# Nanobody design against a Companilactobacillus MarR family regulator

The target was a MarR family winged helix-turn-helix transcriptional regulator from Companilactobacillus.

Target sequence: MKNIGYLAQDISILHRQYYKDTREQFDALKLNPTAACILLSVGDYPEITQNHVARLLVVDKGLATREIKKMETLGYLSKHDGSGKSKILELTENGAQVVDQIQDIRKKWWEKRFADTGLTEDSPLVASIERVVDSIVDPVEE

Starting nanobody (the binder), numbered sequentially: EVQLVESGGGVVQPGGSLRLSCVASRIKLEDHYTAWYRQTPGNQRDWLATISSSGSADYADSVKGRFTVSRDNAKNTVYLQMNSLRPEDTALYYCRDRFILYWGQGTLVTVSS

This is the structural model for those sequences.
Amino acid sequence: MKNIGYLAQDISILHRQYYKDTREQFDALKLNPTAACILLSVGDYPEITQNHVARLLVVDKGLATREIKKMETLGYLSKHDGSGKSKILELTENGAQVVDQIQDIRKKWWEKRFADTGLTEDSPLVASIERVVDSIVDPVEE
Amino acid sequence: EVQLVESGGGVVQPGGSLRLSCVASRIKLEDHYTAWYRQTPGNQRDWLATISSSGSADYADSVKGRFTVSRDNAKNTVYLQMNSLRPEDTALYYCRDRFILYWGQGTLVTVSS
């Protein structure tokens, strides 16, 4: 790597390979990778809103809205009135089953990447990536 | 609502120890990465330590060997054990989870004689 800027190419290679390897499985679920991340976030965060999901994933609000509408039509999630001004998102029973499949697909893909390189889930690499991502997904001051 | 609440701060002499707690509601910290940060007035928050979902920990050089992060899954709590405290450790301490998009109030640690 000539300089640290070349890390951008490495990230793009990982993403493209992930997409290629998982495309058939996600197509069977009628999801693209962005929609899969959104649906997982709905499962992981009780009472998450569309705006929260968009911020959490650094995704355009319009794109998030469209993908959420598609998943609502597919029967994977629903909108409910919450205690605040915004509607909250919740998984349906089918959505929870789809989330389990997404988790398995993604977990197996990364386990293979680590196994092929002699890395483990305990690698400092995993913690370092999380820290860099945390610096991007910056909380607001209260 | 989903919250992280920091506690355990106080006044301690140099060389002393404190244990900070980060308690979560409505999410399981055992499924997440939890990080500790600290902040002095007029400065950005500094990363101190991270504990992974598997329980592996990583530390900033400035605290390695003095601070230990751990998790109690039954209490849904992450701890920061701080030993050999120094005056420069005086700060407001925060914990963070990726899904919580706001900083809490923090817990104040003051190290002075």
């Amino acid at each position: 790597m000539k300089n640290i800027g070349y890390l951008a190419q490495d990230i793009s290679i990982l993403h493209r390979q992930y997409y290629k390897d998982t495309r058939e499985q996600f197509d069977a679920l009628k999801l693209n990778p962005t929609a899969a991340c959104i649906l997982l976030s709905v499962g992981d965060y009780p009472e998450i809103t569309q705006n929260h999901v968009a911020r959490l994933l650094v995704v355009d609000k319009g794109l998030a809205t469209r993908e959420i509408k598609k998943m609502e039509t597919l029967g994977y999630l629903s909108k409910h009135d919450g205690s605040g001004k915004s509607k909250i998102l919740e998984l349906t029973e089918n959505g929870a089953q789809v989330v389990d499949q997404i988790q398995d697909i993604r977990k197996k893909w990364w386990e293979k990447r680590f196994a092929d390189t002699g890395l483990t889930e305990d690698s400092p690499l995993v913690a370092s990536i999380e820290r860099v991502v945390d610096s991007i997904v910056d909380p607001v001051e209260e | 609502e989903v919250q992280l609440v920091e506690s355990g701060g106080g006044v301690v002499q140099p060389g002393g120890s404190l244990r900070l707690s980060c308690v979560a509601s409505r999410i399981k910290l055992e499924d997440h990465y939890t990080a500790w940060y600290r902040q002095t007035p007029g400065n950005q928050r500094d990363w101190l330590a991270t504990i992974s979902s598997s329980g592996s920990a990583d530390y900033a050089d400035s605290v390695k060997g003095r601070f230990t992060v751990s998790r109690d899954n039954a209490k849904n709590t992450v701890y920061l054990q701080m030993n050999s405290l120094r005056p420069e450790d005086t700060a407001l301490y925060y914990c963070r989870d990726r899904f919580i998009l706001y900083w809490g109030q923090g817990t104040l640690v003051t190290v002075s004689s």

All structures and outcomes here came from computation, and no affinity was measured.

## 1. Ser56→Asn and Arg96→Asn

Binder Ser56 (CDR2) hydrogen-bonded to target Asp122, and Arg96 (CDR3) to the backbone of target Asp134 and Val137. Next to the starting design, the variant was predicted to bind worse. It had no reliable pose, possibly because asparagine lacked arginine's reach and charge. The starting sequence remained the working design.

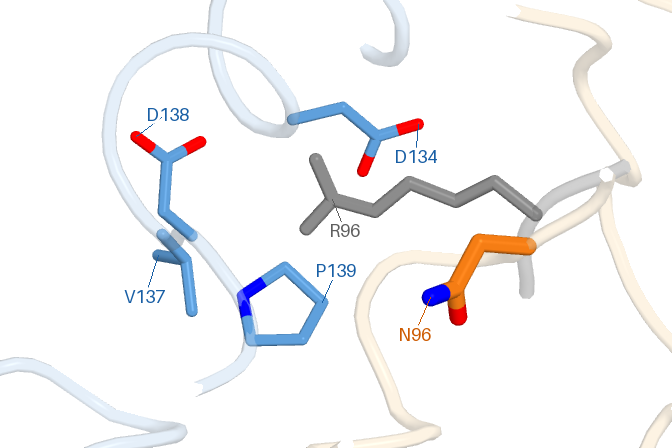
Arg96→Asn near target Asp134, Val137, Asp138 and Pro139, with the old side chain gray, the new one orange and target residues blue. Here and below, any dashes link polar atoms that lie close in one sampled model; only those that persist from model to model count as bonds in the text.

## 2. Arg26→Lys, Ser56→Ile and Ile100→Val

Binder Arg26 (CDR1) formed a salt bridge with target Glu47, Ser56 bonded to target Asp122, and Ile100 (CDR3) grazed target Tyr45 and Pro139. With these changes, the predicted interaction was roughly preserved. Both bonds disappeared, but binder Arg96 gained salt bridges with target Asp134 and Asp138, perhaps compensating. The changes were not kept.

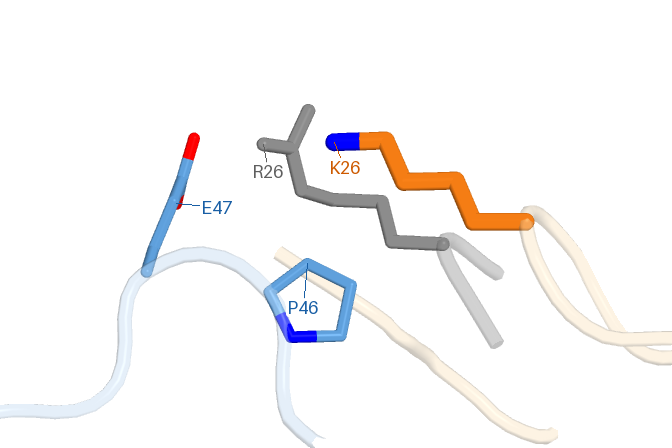
Arg26→Lys beside target Pro46 and Glu47.

## 3. Arg98→Lys and Phe99→His

In CDR3, binder Arg98 formed salt bridges with target Glu130 and Asp134, while Phe99 lay against target Asp44, Tyr45 and Leu56. The computed effect on binding was unfavorable, and the pair was dropped. No dependable pose emerged. Lysine kept the charge but may have been unable to span both carboxylates as arginine had.

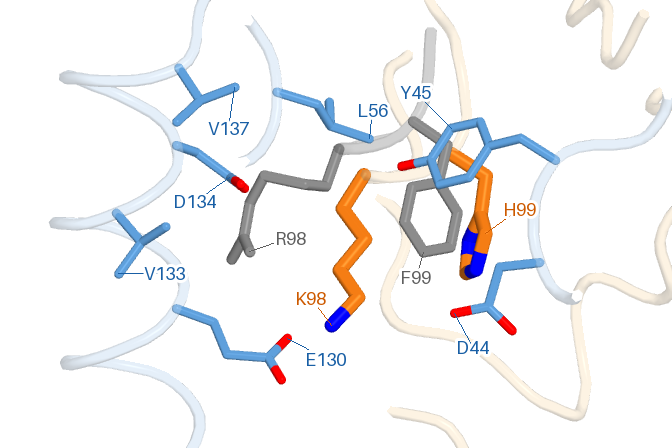
Arg98→Lys and Phe99→His among target Tyr45, Leu56, Glu130 and Asp134.

## 4. Ile100→Asp and Leu101→Val

Binder Ile100 made only glancing contacts. Leu101 rested on target His52, Arg55 and Leu56 and paired backbones with target Val140. Predicted binding decreased, so neither change stayed. The complex could not be modelled with confidence. An added acid near an acidic surface, or valine's shorter reach, could have been responsible.

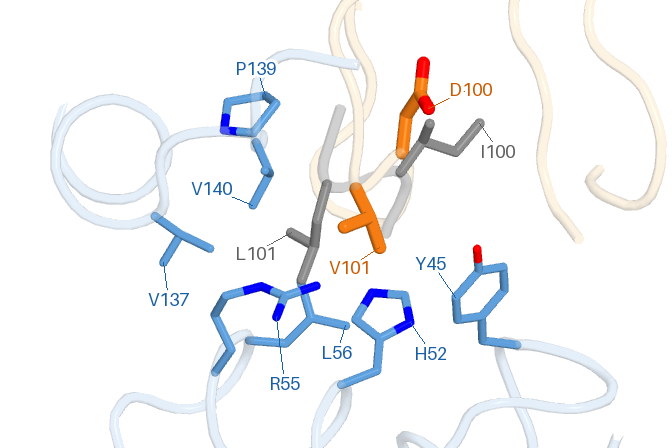
Ile100→Asp and Leu101→Val near target His52, Arg55, Leu56 and Pro139.

## 5. Phe99→Gly and Ile100→Leu

Binder Phe99 covered target Asp44, Tyr45 and Leu56, with a backbone hydrogen bond to target His52, and Ile100 lay mostly clear. Next to the working design, the variant was predicted to bind far better and replaced it.

The Gly99 backbone bonded to both target Tyr45 and His52, and Leu100 met target Pro139. Binder Ile27 and His32 also engaged Tyr45. Removing the ring probably let CDR1 and CDR3 close around that tyrosine, although the two changes were not separated.

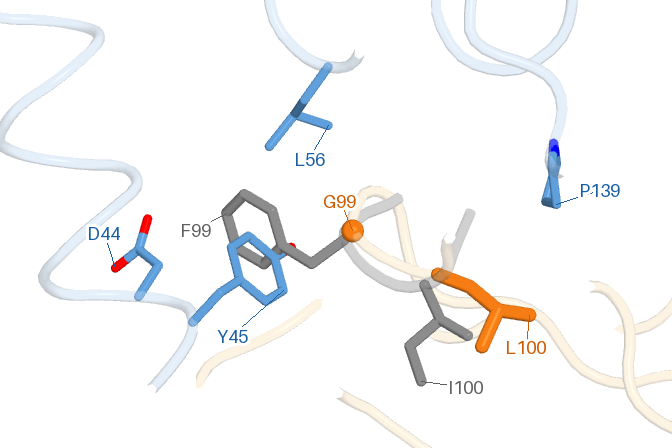
Phe99→Gly and Ile100→Leu with target Asp44, Tyr45, Leu56 and Pro139.

## 6. Arg96→His and Tyr102→Asn

Binder Arg96 now had backbone bonds to the target plus salt bridges with its Asp134 and Asp138. Tyr102 (CDR3) leaned on target Val140 and Glu142. The changes undermined the modelled interaction and were discarded. His96 made no polar bonds, Asn102 hardly reached the target, and binder Trp103 lost its hydrogen bonds. The shorter residues apparently loosened the hold on the target's tail.

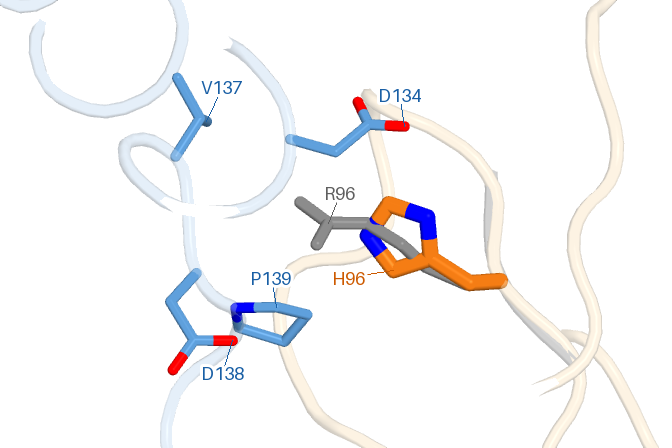
Arg96→His near target Asp134, Val137, Asp138 and Pro139.

## 7. Ile27→Leu and Gly99→Gln

Binder Ile27 (CDR1) touched target Tyr45, which also hydrogen-bonded to the Gly99 backbone. The predicted effect was strongly unfavorable, and the variant was set aside. It yielded no trustworthy pose. Glutamine plausibly crowded the space around Tyr45, though Leu27 may have contributed.

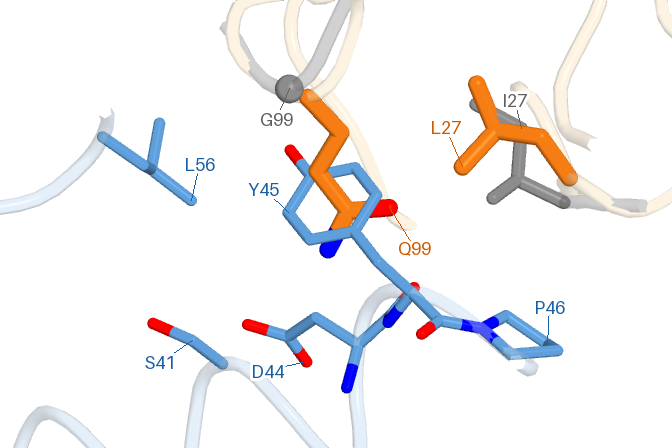
Gly99→Gln and Ile27→Leu, laid onto the earlier pose, near target Asp44, Tyr45 and Leu56.

## 8. Ser54→Pro and Gly99→Ser

Binder Ser54 (CDR2) hydrogen-bonded to target Asp122, and Gly99 to target Tyr45 and His52. Computed binding fell, and the working design stood. Proline could not keep the Asp122 bond. Ser99 touched Tyr45, but that tyrosine lost its hydrogen bonds to binder residues 32, 97 and 99, suggesting that even a small side chain intruded.

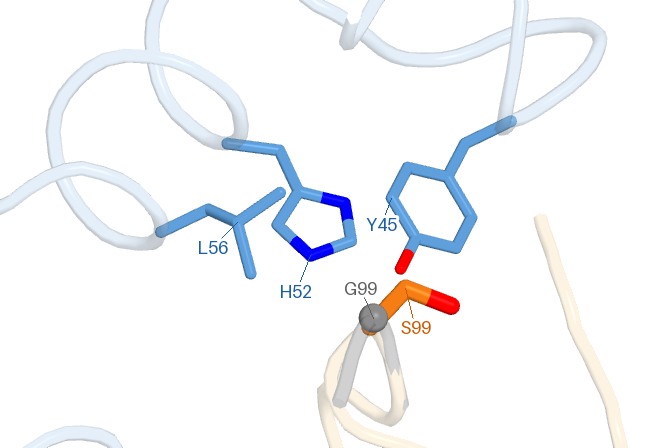
Gly99→Ser beside target Tyr45, His52 and Leu56.

## 9. Tyr33→Asn and Tyr102→Lys

Binder Tyr33 (CDR1) contacted target Glu130, and Tyr102 contacted target Val140 and Glu142. Compared with the working design, this variant was expected to bind worse and was dropped. Asn33 gained a hydrogen bond to Glu130, while Lys102 shifted to target Glu141 without forming a salt bridge. Losing the aromatic packing at position 102 may have outweighed the gain.

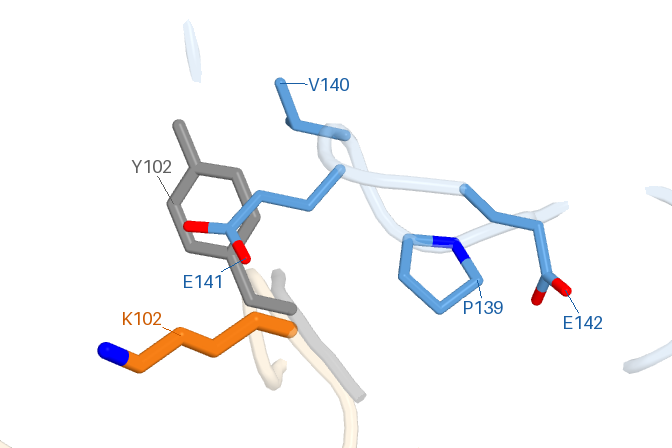
Tyr102→Lys along target Pro139, Val140, Glu141 and Glu142.

## 10. Tyr33→Trp and Asp97→Phe

Binder Tyr33 sat against target Glu130, and Asp97 (CDR3) hydrogen-bonded to target Tyr45. After these changes, the predicted interaction held about level, and they were not adopted. Trp33 spread onto target Val126 and Ala127, and Phe97 touched Tyr45. The extra packing seemed to offset hydrogen bonds lost at binder positions 32, 54 and 97.

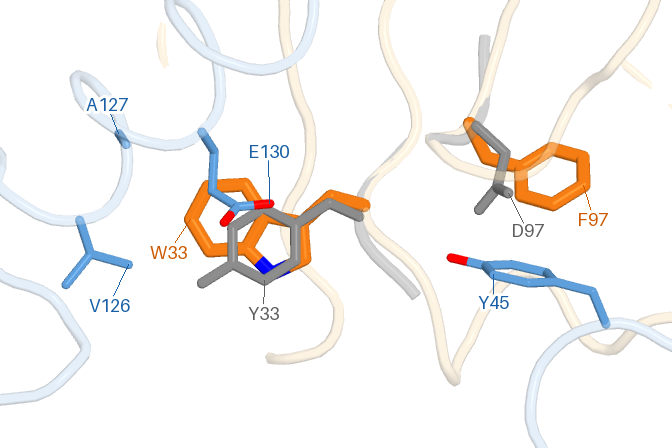
Tyr33→Trp and Asp97→Phe with target Tyr45, Val126, Ala127 and Glu130.

## 11. Ala57→Leu and Leu100→Ile

Binder Ala57 (CDR2) had no consistent target contact, while Leu100 rested on target Pro139. The modelled effect on binding was unfavorable, so the pair was left behind. Leu57 found no partner and Ile100 only brushed Pro139. Binder Arg96 lost its salt bridge to target Asp138, so a looser grip on the tail was one possible cause.

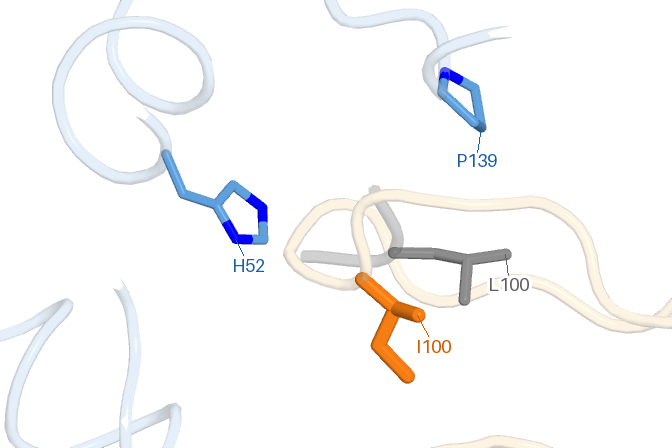
Leu100→Ile near target His52 and Pro139.

## 12. Tyr33→Gln and Arg98→Ala

Binder Tyr33 touched target Glu130. Arg98 bridged target Glu130 and Asp134 and lay along target Leu56 and Val133. Predicted binding decreased sharply, and the changes were discarded. Gln33 added a hydrogen bond to Asp134, but Ala98 kept only faint contacts. Losing arginine's charge and packing together was the likeliest cause.

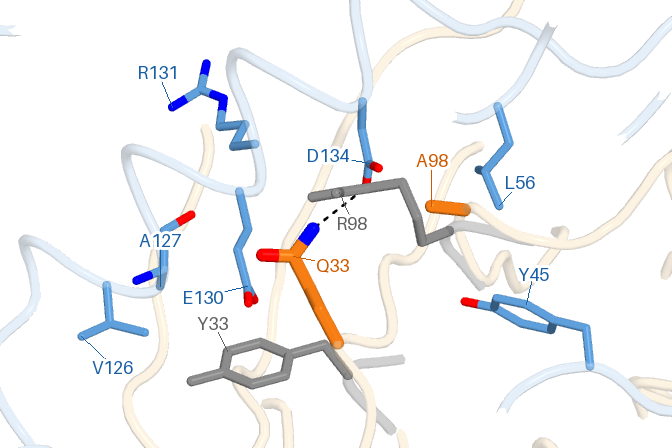
Arg98→Ala and Tyr33→Gln near target Leu56, Glu130 and Asp134.

## 13. Tyr33→Thr and Ala57→Leu

Binder Tyr33 lay against target Glu130, and Ala57 had no regular partner. The variant was predicted to bind better than the working design and took its place.

Thr33 still touched Glu130, and Leu57 skimmed target Asp122, Pro124 and Ala127. Binder Thr50 reached Ala127, and Ser54 bonded to the backbone of target Glu121. Since Leu57 had also appeared in the weaker design 11, the smaller residue 33 may have been what let CDR2 settle closer.

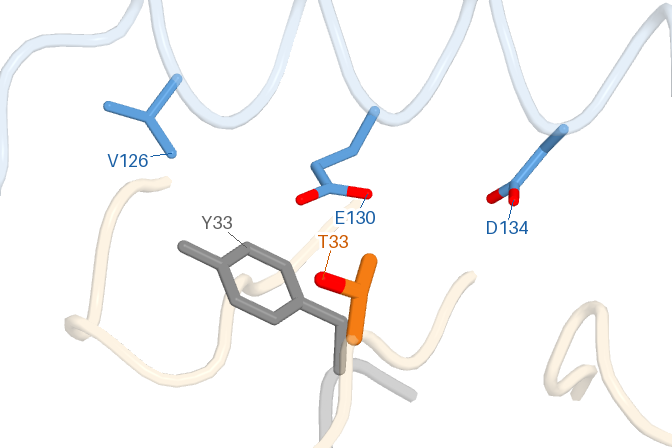
Tyr33→Thr beside target Val126, Glu130 and Asp134.

## 14. Ala35→His and Asp58→Met

Binder Ala35 (CDR1) just reached target Asp134. Asp58 (CDR2) touched target Ala127 and hydrogen-bonded to target Ser128. These changes weakened the computed interaction and were not retained. His35 bonded to Asp134, but Met58 lost the Ser128 bond, and binder Arg98 lost its bond to the target Glu130 backbone. The new bond apparently did not cover those losses.

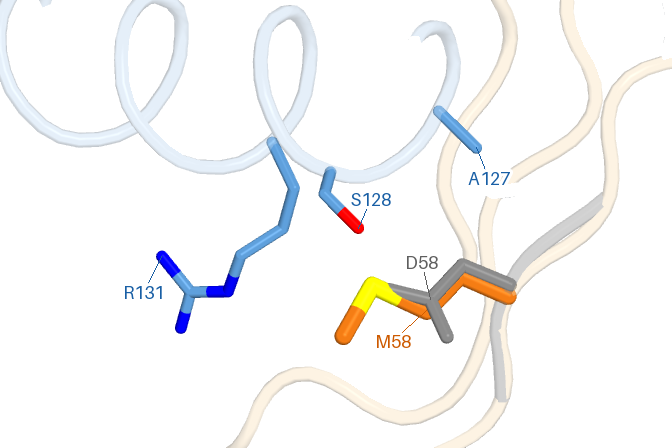
Asp58→Met facing target Ala127, Ser128 and Arg131.

## 15. Ala35→Val, Ser54→Asp and Asp58→Glu

Binder Ala35 grazed target Asp134, Ser54 bonded to the target Glu121 backbone, and Asp58 bonded to target Ser128. The predicted effect was highly unfavorable, leaving the working design unchanged. Val35 added little, and Glu58 formed a salt bridge with target Arg131. Asp54 lost steady contact, probably repelled by target Glu121 and Asp122.

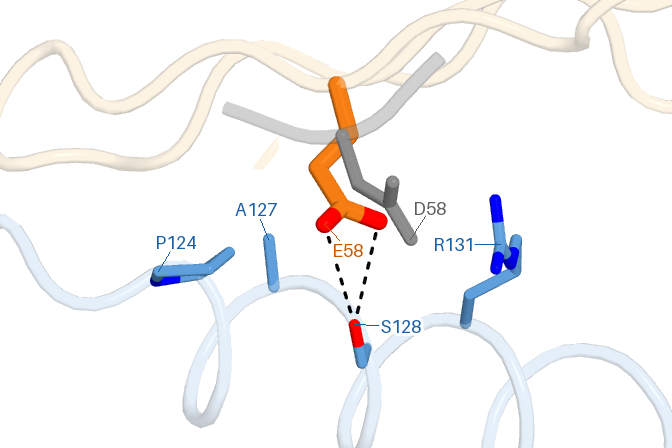
Asp58→Glu near target Pro124, Ala127, Ser128 and Arg131.

## 16. Ile27→Leu and Ser56→Met

Binder Ile27 by now only skirted target Asp44, Tyr45 and Pro46. Ser56 nestled against target Asp122, Val126 and Ala127, bonding to the backbone of Ser123 and Ala127. Modelled binding declined, and both changes were dropped. Leu27 met Tyr45, but Met56 kept only the Asp122 contact. With CDR2 now seated closely, position 56 seemed to favor a small hydroxyl side chain.

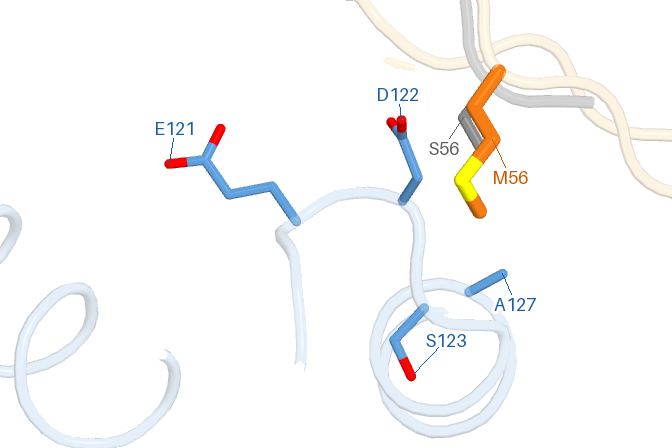
Ser56→Met, with the old binder laid onto the new pose, near target Glu121, Asp122, Ser123 and Ala127.

## 17. Ser52→Ala and Gly99→Phe

Binder Ser52 (CDR2) lightly touched target Val126, and the Gly99 backbone bonded to target Tyr45 and His52. Beside the working design, the variant was predicted to bind worse and was not kept. Ala52 changed little. Phe99 regained its original packing, but Tyr45 lost its bonds to binder residues 32 and 99, again suggesting that a side chain here got in the way.

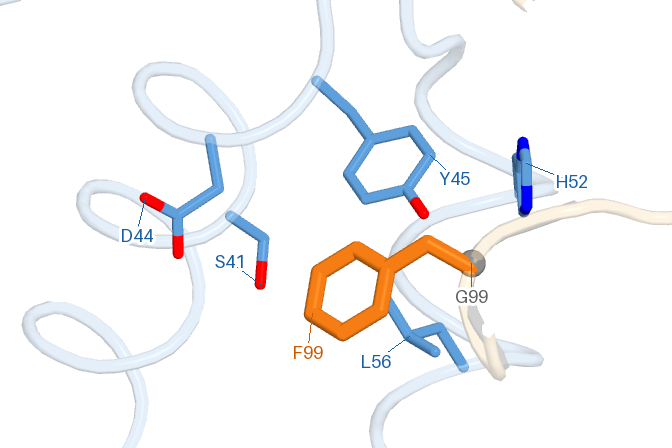
Gly99→Phe among target Asp44, Tyr45, His52 and Leu56.

## 18. Asp31→Asn, Asp58→Glu and Leu100→Ile

Binder Asp31 (CDR1) and Leu100 had no lasting target contacts at this stage, while Asp58 bonded to target Ser128. Once the changes were made, the predicted interaction was strengthened, and all were carried forward.

Glu58 kept the Ser128 bond and added a salt bridge with target Arg131, and binder Thr33 gained a hydrogen bond to target Glu130. Asn31 and Ile100 stayed clear of the target. Glutamate's longer reach was the most evident explanation, though it was not tested alone and had not rescued design 15.

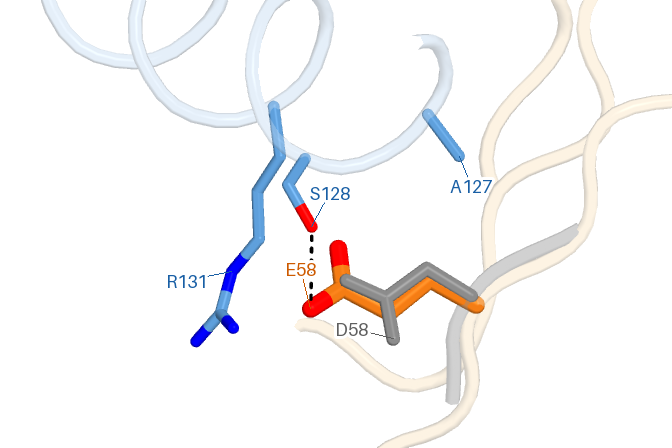
Asp58→Glu beside target Ala127, Ser128 and Arg131.

## The final design and what the target favors

Design 18 was the best overall and was predicted to bind far better than the start, with a confidently modelled interface. It carried Asp31→Asn, Tyr33→Thr, Ala57→Leu, Asp58→Glu and Phe99→Gly.

Final sequence: EVQLVESGGGVVQPGGSLRLSCVASRIKLENHTTAWYRQTPGNQRDWLATISSSGSLEYADSVKGRFTVSRDNAKNTVYLQMNSLRPEDTALYYCRDRGILYWGQGTLVTVSS

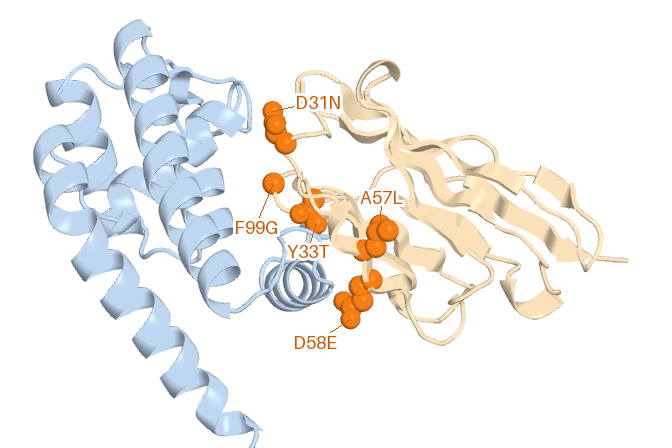
The final complex, with the target pale blue, the binder pale orange and side chains that differ from the start as orange spheres.

The predictions favored an interface built on CDR3. Binder Arg96 and Arg98 supplied long, positive side chains for the acidic stretch around target Glu130 and Asp134. Gly99 appeared to leave room for target Tyr45 to bond with binder His32, Asp97 and the loop backbone. Binder Leu101, Tyr102 and Trp103 gave the hydrophobic and aromatic surface that held target His52 and the tail from Pro139 onward.

Along the target's 121–131 segment, the predictions favored compact hydroxyl residues at binder positions 33, 54 and 56, and a glutamate at 58 long enough to reach target Arg131. They argued against replacing either CDR3 arginine, any tested side chain in place of Gly99, losing the ring at 102, bulk at 56 once CDR2 sat close, and an acid at 54. Because changes were always made in groups, these single-position preferences remained inferences.